The surface that the binder covered ran along a helix near the target's N-terminus and extended to another helix, a neighboring loop and the C-terminal strand. It mixed aromatic and aliphatic side chains with polar and charged ones. The target was a PARP catalytic domain-containing protein from the Acinetobacter calcoaceticus/baumannii complex, and the binder was a three-helix miniprotein of 64 residues.

Target sequence: MYTQNDIQAYFEHLQNIDNSELNHPLYQNSNIFFHGTSLENYKKILKSGFKKEHSQFQACYFNKSIRISQKYAISKSETSPVLIAVNLDFIFSNEEYKEKYQLKDTDLKIHSDIPADKIIHVIYL

Starting binder sequence: GPLPAEVFESFPPDVQRAVAETARKYWKLALDDGVSEEERARIREGKNAALNRIMQAYLEERAR

Folding the sequences together gives this model.
Amino acid sequence: MYTQNDIQAYFEHLQNIDNSELNHPLYQNSNIFFHGTSLENYKKILKSGFKKEHSQFQACYFNKSIRISQKYAISKSETSPVLIAVNLDFIFSNEEYKEKYQLKDTDLKIHSDIPADKIIHVIYL
Amino acid sequence: GPLPAEVFESFPPDVQRAVAETARKYWKLALDDGVSEEERARIREGKNAALNRIMQAYLEERAR
């Protein structure tokens, strides 16, 4: 059960989020990527994480560009698009994943499941 | 402190929907490259006022 202070902090976060907040120095110094999808899919992802088996190419897809990820989200859901921000530092800092991802421009493809506890933020489009 | 996603998922469905609809409206408008900074600020103020109303209604309901 979350406190009144926790709830107020959540709403303050939503009120302050925009492109300038996502360009904050902390986000520029970490591997924060975005995944655009439907609200229904986000609820599944929150329960079991990102599963590479749910994609045609056995990969989880992310984008460094919030604008590109927003376009993907809108294309996947007319009524309830969402944008999921994830911290992927563990992918880039861990030798185990060295050959399990490809980054081309802003597109990141990862051939591994991503745990739900890497989700740091959700933006409801 | 708790992650925003965890807090959001703790809300009743009607609160989740109200938050999501408010944020979606803002982001659709804010993605338009033709929107001036002044117009974007007005849209953001409208979003923030709506979010405040949702938060206050939820906190009031919880206190019952």

Every structure described here, and every gain, loss or tie, was computed rather than measured. Each candidate carried one or two swaps in the binder and was compared with the current lead, initially the starting design.

The first candidate changed phenylalanine 8 to isoleucine and isoleucine 54 to phenylalanine, and it ranked worse. In the binder's first helix, Phe8 had rested against target Tyr10 and Tyr124, while Ile54 in the third helix had met target Phe11. The candidate could not be placed reliably on the target, so its new contacts were unknown. Either removing a ring or crowding in a new one might have been responsible.

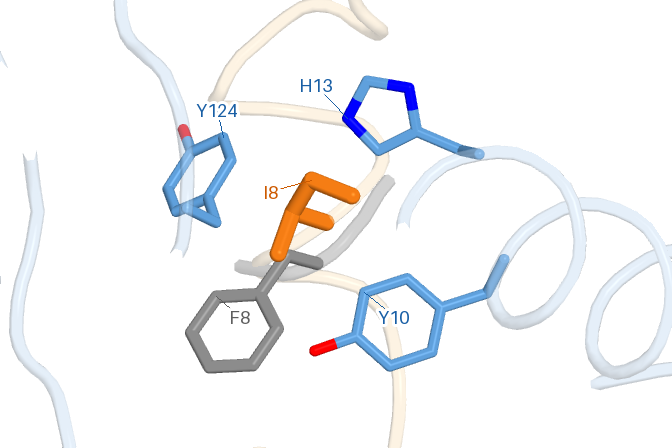
Phenylalanine 8 to isoleucine near target Tyr10, His13 and Tyr124, with the old side chain gray, the new one orange and target residues blue, as in all the close-ups. Each close-up shows one of several predicted models, with close polar atoms joined by dashes; the description keeps to bonds found in a majority of the models.

Swapping asparagine 48 to leucine and tyrosine 58 to histidine was predicted to impair binding severely. Both positions lay in the third helix, where Asn48 had touched target Gln15, with a backbone hydrogen bond between them, and Tyr58 had covered target Ile7. No dependable model of the complex emerged. Leucine lacks the amide that suits a glutamine neighbor, and histidine offers less nonpolar surface than tyrosine, but their effects could not be separated.

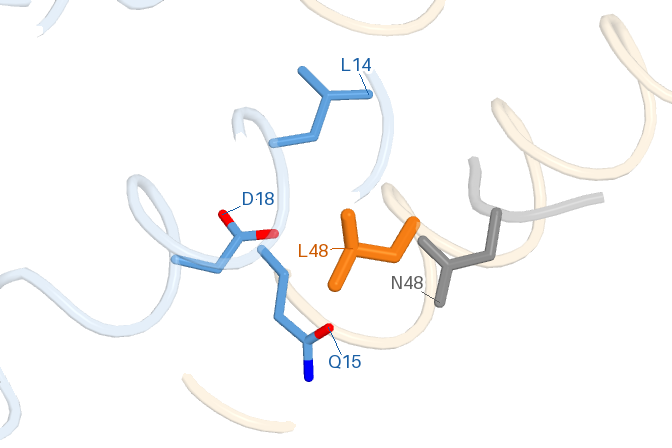
Asparagine 48 to leucine beside target Leu14, Gln15 and Asp18.

Changing leucine 3 to aspartate left predicted affinity about the same. Leu3, in the binder's N-terminal loop, had only grazed target Ile120, and aspartate found no steady partner. Nearby, binder Glu6 gained a hydrogen bond to target Tyr2, while binder Val7 lost touch with target Ile7. So peripheral a leucine apparently had little to contribute, and the swap was not kept.

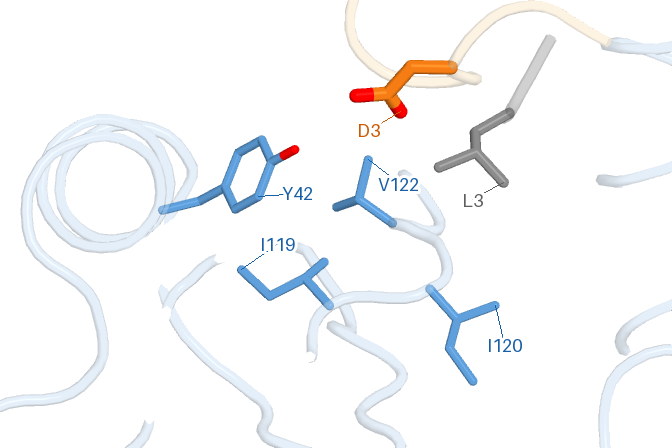
Leucine 3 to aspartate near target Tyr42, Ile119, Ile120 and Val122.

A candidate with lysine 25 changed to arginine ranked level with the current lead. Neither side chain at this second-helix position made lasting contact with the target, and the swap preserved the positive charge. Lysine stayed.

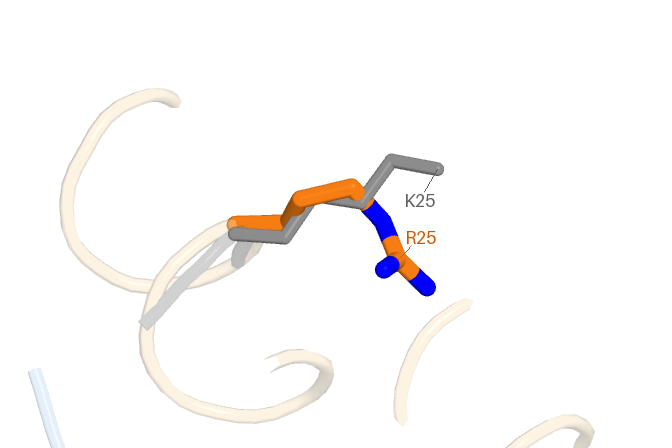
Lysine 25 to arginine, with no target residue close enough to be drawn.

The swap of leucine 51 to phenylalanine was predicted neither to stabilize nor to destabilize the complex appreciably. From the third helix, Leu51 had lain against target Phe11 and Leu14. The ring preserved those contacts and reached target Gln15, although binder Val7 lost contact with target Ile7. The site seemed to have room for a larger side chain without rewarding it.

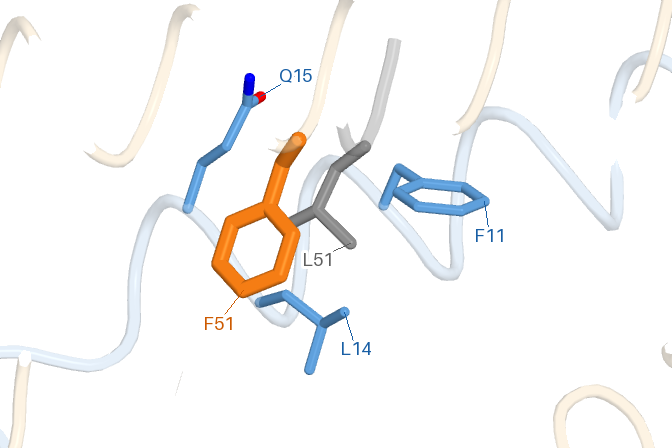
Leucine 51 to phenylalanine against target Phe11, Leu14 and Gln15.

Changing leucine 51 to histidine made little difference to predicted binding. Histidine also met target Phe11 and Leu14, suggesting that covering them mattered more than being strictly nonpolar. The current lead retained leucine.

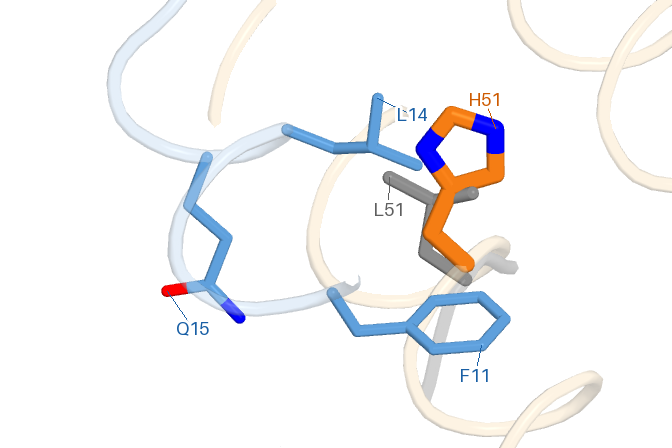
Leucine 51 to histidine against target Phe11, Leu14 and Gln15.

With alanine 5 changed to proline and glutamate 6 to alanine, predicted affinity increased greatly. Near the start of the first helix, Ala5 had touched target Val122, whereas Pro5 settled against target Leu39 and Tyr124. Position 6 merely brushed target Tyr2 both before and after. Binder Leu3 and Pro4 also reached Tyr124, and binder Phe8 left it for target Thr79. Binder Val7 lost target Ile7, and binder Arg24 lost a backbone hydrogen bond to target Leu125.

Proline is well tolerated in the first turn of a helix, where its ring can both restrain the backbone and supply nonpolar surface. That offered a plausible explanation, although neither swap was tested alone. Both were carried forward, and this candidate became the current lead.

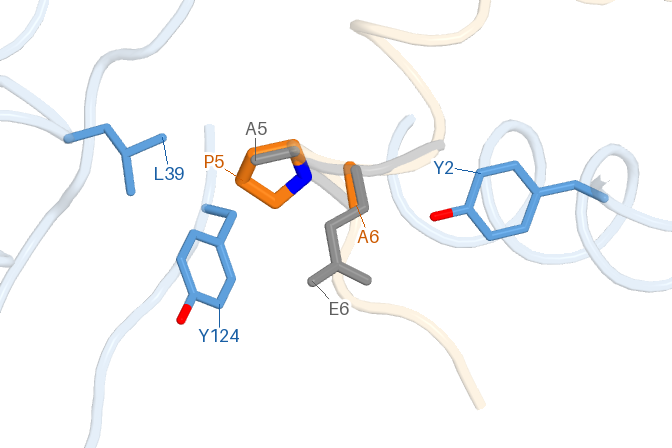
Alanine 5 to proline and glutamate 6 to alanine near target Tyr2, Leu39 and Tyr124, with the old binder laid onto the new pose.

The candidate that changed tryptophan 27 to arginine was predicted to bind more tightly. In the current lead, this second-helix tryptophan had lain among target Leu22, Gln70, Ile74 and Leu125. Arginine kept the Ile74 contact, formed a salt bridge with target Asp18 and hydrogen-bonded to Gln70. Its aliphatic stem and charged tip seemed well matched to this partly polar patch.

The surroundings adjusted too. Target Arg67 gained backbone hydrogen bonds with binder Leu31 and Asp32, and a salt bridge with binder Asp33. Hydrogen bonds from binder Tyr26 to target Asp18 and from Leu31 to target Lys71 disappeared, as did the contact of binder Leu3 with target Tyr124. Arg27 joined Pro5 and Ala6 in the current lead.

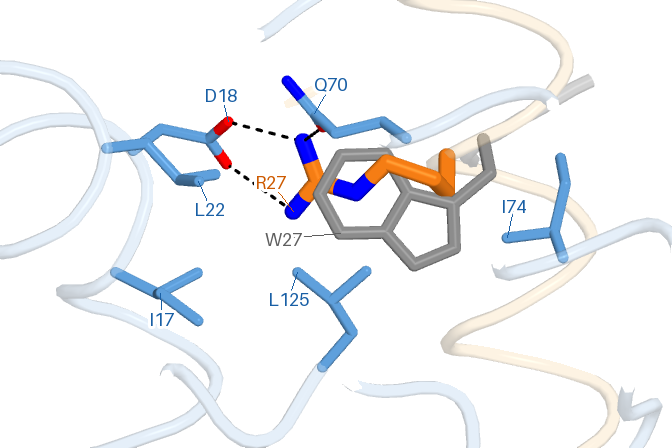
Tryptophan 27 to arginine among target Asp18, Leu22, Gln70, Ile74 and Leu125.

Predicted affinity decreased sharply for the swap of leucine 31 to glutamine. At the end of the second helix, Leu31 had nestled among target Arg67, Gln70 and Lys71, with a backbone hydrogen bond to Arg67. Glutamine touched only Lys71. Binder Arg27 also lost its links to target Asp18 and Gln70, and binder Arg24 its hydrogen bond to the backbone of target Ile74. Long polar side chains have nonpolar stems, and leucine probably fitted against these, holding the helix in position for its other interactions.

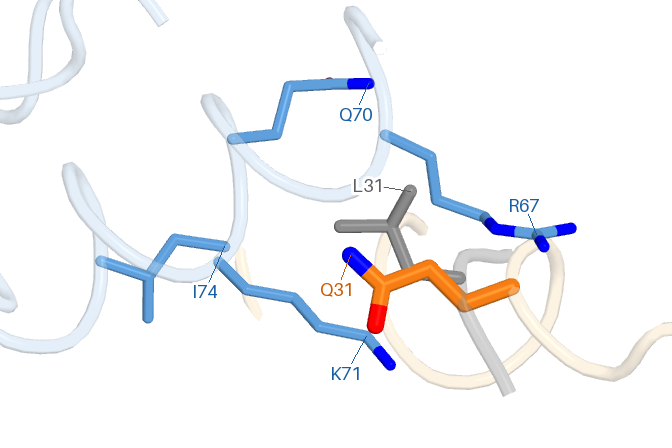
Leucine 31 to glutamine among target Arg67, Gln70, Lys71 and Ile74.

Changing glutamate 60 to alanine was essentially neutral for predicted binding. This position, late in the third helix, had no persistent target contact with either side chain, so removing its charge disturbed no pairing across the interface. The swap was set aside.

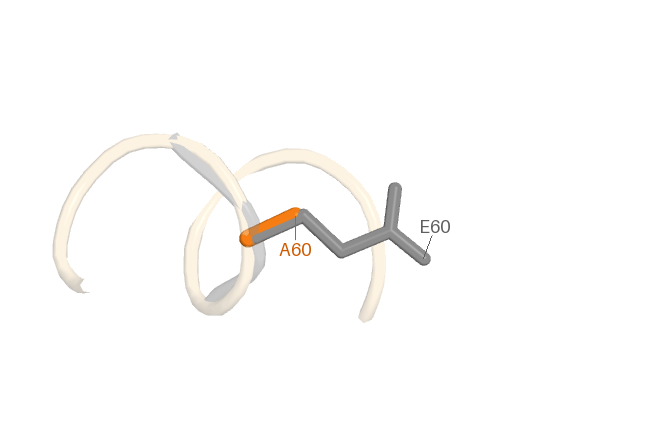
Glutamate 60 to alanine, with no target residue close enough to be drawn.

A candidate carrying asparagine 52 to threonine ranked about the same as the current lead. Threonine maintained the hydrogen bond from this third-helix position to target Gln15, and binder Val7 regained contact with target Ile7. A hydroxyl apparently served as well as an amide, and asparagine was retained.

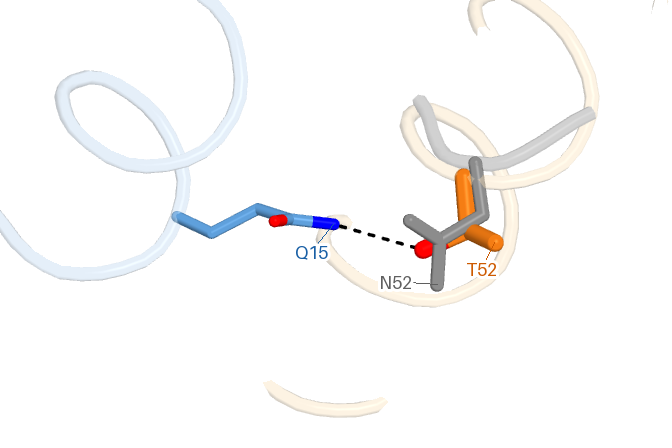
Asparagine 52 to threonine beside target Gln15.

Leucine 3 to aspartate, now made in the current lead, produced no clear change in predicted affinity. The leucine had only skimmed target Tyr124, and aspartate had no stable contact. The swap was thus tolerated in both backgrounds, but it was not adopted.

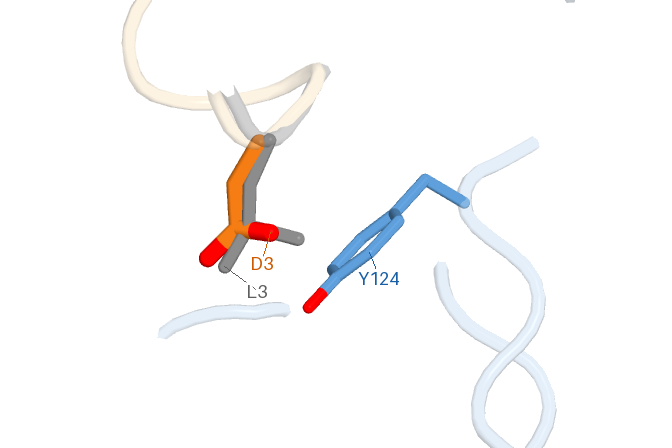
Leucine 3 to aspartate near target Tyr124.

Together, arginine 27 to tyrosine and lysine 47 to glycine were predicted to destabilize the complex greatly. Arg27 and the third helix's Lys47 had each formed a salt bridge with target Asp18, and Lys47 had also hydrogen-bonded to the backbone of target Leu14. The candidate's position on the target was too uncertain to interpret. Removing both positive charges near Asp18 was a likely cause, though glycine might also have loosened the helix.

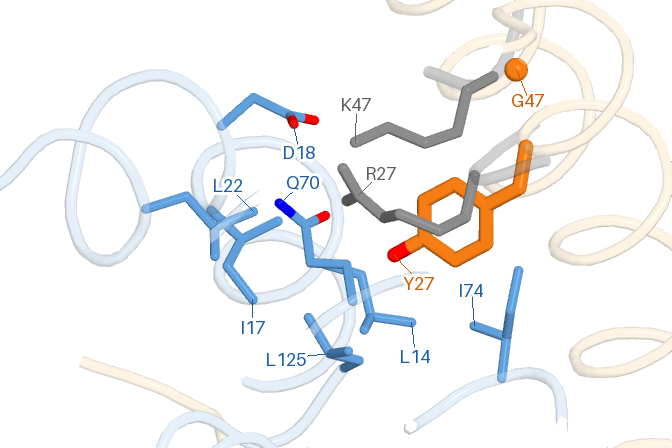
Arginine 27 to tyrosine and lysine 47 to glycine near target Leu14, Asp18, Gln70 and Ile74, with the candidate laid onto the earlier design's pose.

When aspartate 33 was changed to tyrosine, predicted binding held roughly steady. From the loop after the second helix, Asp33 had formed salt bridges with target Arg67 and Lys71, whereas tyrosine made only glancing contact with Arg67. The lost contacts did not explain the tie. Water competes strongly with exposed ion pairs, so these may have contributed little. Aspartate remained in place.

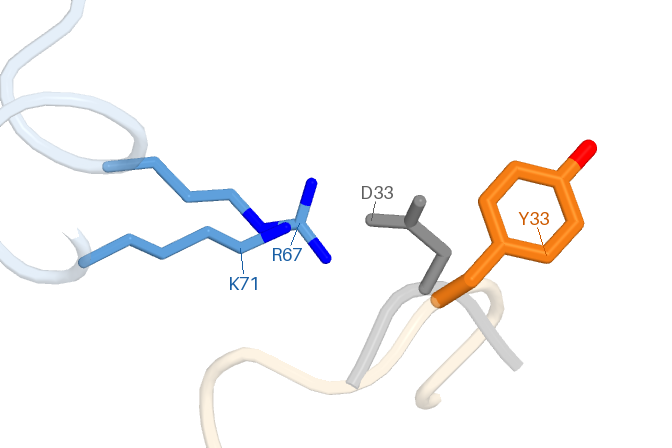
Aspartate 33 to tyrosine beside target Arg67 and Lys71.

With lysine 47 changed to isoleucine, the candidate was predicted to bind far more weakly. Isoleucine could provide neither the salt bridge to target Asp18 nor the hydrogen bond to the backbone of target Leu14, and no trustworthy binding arrangement was found. Replacing Lys47 was therefore costly even with Arg27 intact. Its long, positively charged side chain appeared to be an anchor.

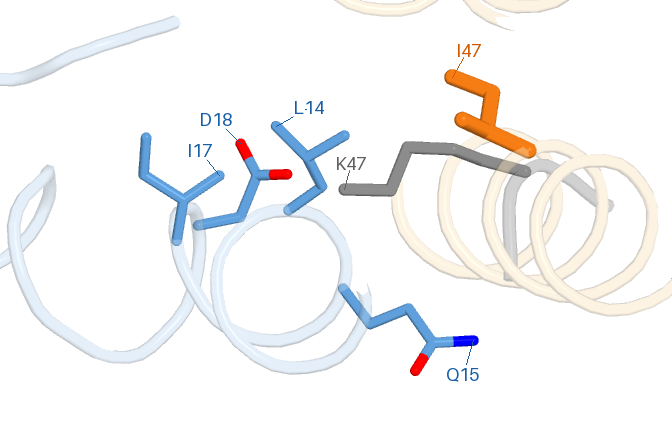
Lysine 47 to isoleucine near target Leu14, Gln15, Ile17 and Asp18, with the candidate laid onto the earlier design's pose.

The swap of phenylalanine 8 to valine ranked far worse. Phe8 had leaned on target Tyr10, and with valine the model no longer defined where the binder sat. A short, beta-branched side chain probably could not fill the ring's space and might also have weakened the helix. This agreed with the earlier candidate containing Ile8, although that one had carried a second swap.

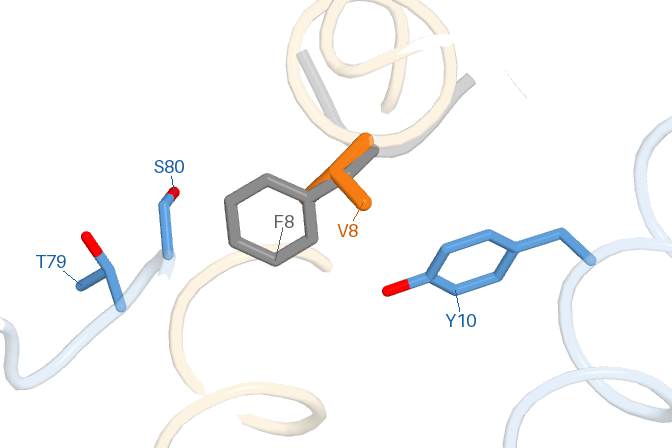
Phenylalanine 8 to valine near target Tyr10, Thr79 and Ser80, with the candidate laid onto the earlier design's pose.

Changing proline 2 to isoleucine and tyrosine 58 to asparagine brought a large decrease in predicted affinity. In the binder's N-terminal loop, Pro2 had touched target Tyr2 and Asp6, but isoleucine kept only Asp6. Asn58 scarcely reached target Ile7, which the tyrosine had covered. Both swaps thinned the contacts around the target's N-terminus, so neither could be assigned the loss alone.

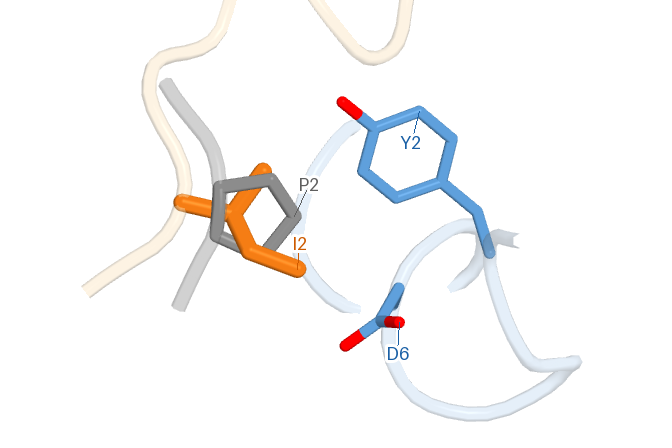
Proline 2 to isoleucine beside target Tyr2 and Asp6.

The swap of proline 5 to isoleucine was predicted to impair binding substantially. Isoleucine left target Leu39 and Tyr124 for Tyr42, and binder Pro4 moved from Tyr124 to target His121. Binder Val19 and Ala20 lost target Tyr10 and Thr79, respectively, and new contacts between binder Arg27 and target Leu125 evidently did not compensate. Since isoleucine is also nonpolar, proline's compact shape or backbone restraint seemed to be what mattered.

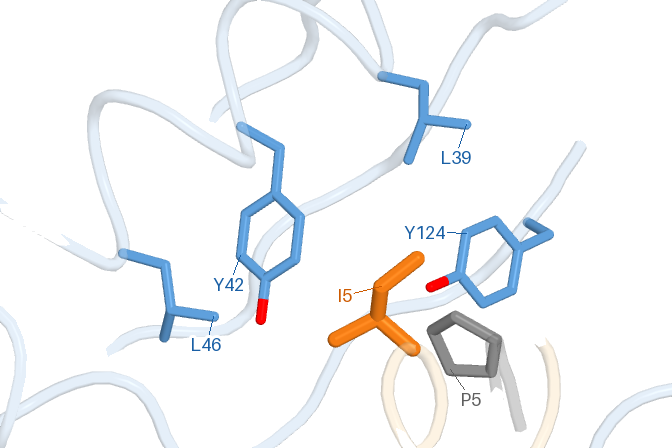
Proline 5 to isoleucine among target Leu39, Tyr42, Leu46 and Tyr124.

The best design overall combined alanine 5 to proline, glutamate 6 to alanine and tryptophan 27 to arginine. It ranked far better than the starting design, and its interface was modelled with confidence.

Final binder sequence: GPLPPAVFESFPPDVQRAVAETARKYRKLALDDGVSEEERARIREGKNAALNRIMQAYLEERAR

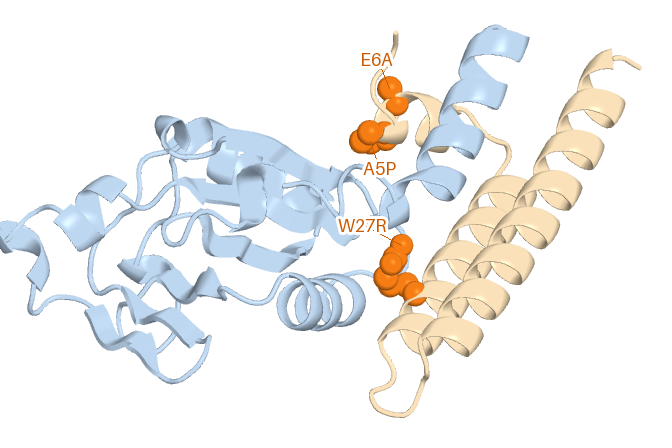
The whole final complex, with the target pale blue, the binder pale orange and the side chains that differ from the start shown as orange spheres.

Against this target, the predictions favored a binder with proline at position 5 against target Leu39 and Tyr124, phenylalanine at 8 against target Tyr10, and leucine at 31 among target Arg67, Gln70 and Lys71. They also favored long, positive side chains facing target Asp18: Arg27, which also bonded to Gln70, and Lys47, which also bonded to the backbone of Leu14. Binder Pro2 and Tyr58 looked worth preserving, although they were changed only alongside other swaps. Binder Phe11, Val19, Leu51, Ile54 and Met55 surrounded target Phe11 in the model. Among these, position 51 accepted leucine, phenylalanine or histidine, while nearby position 52 accepted either asparagine or threonine as a partner for target Gln15.

The swaps tried at binder positions 3, 25, 33 and 60 made little predicted difference. What the predictions disfavored was a small branched residue at 8, isoleucine in place of Pro5, a polar amide at 31 and an uncharged replacement for Lys47.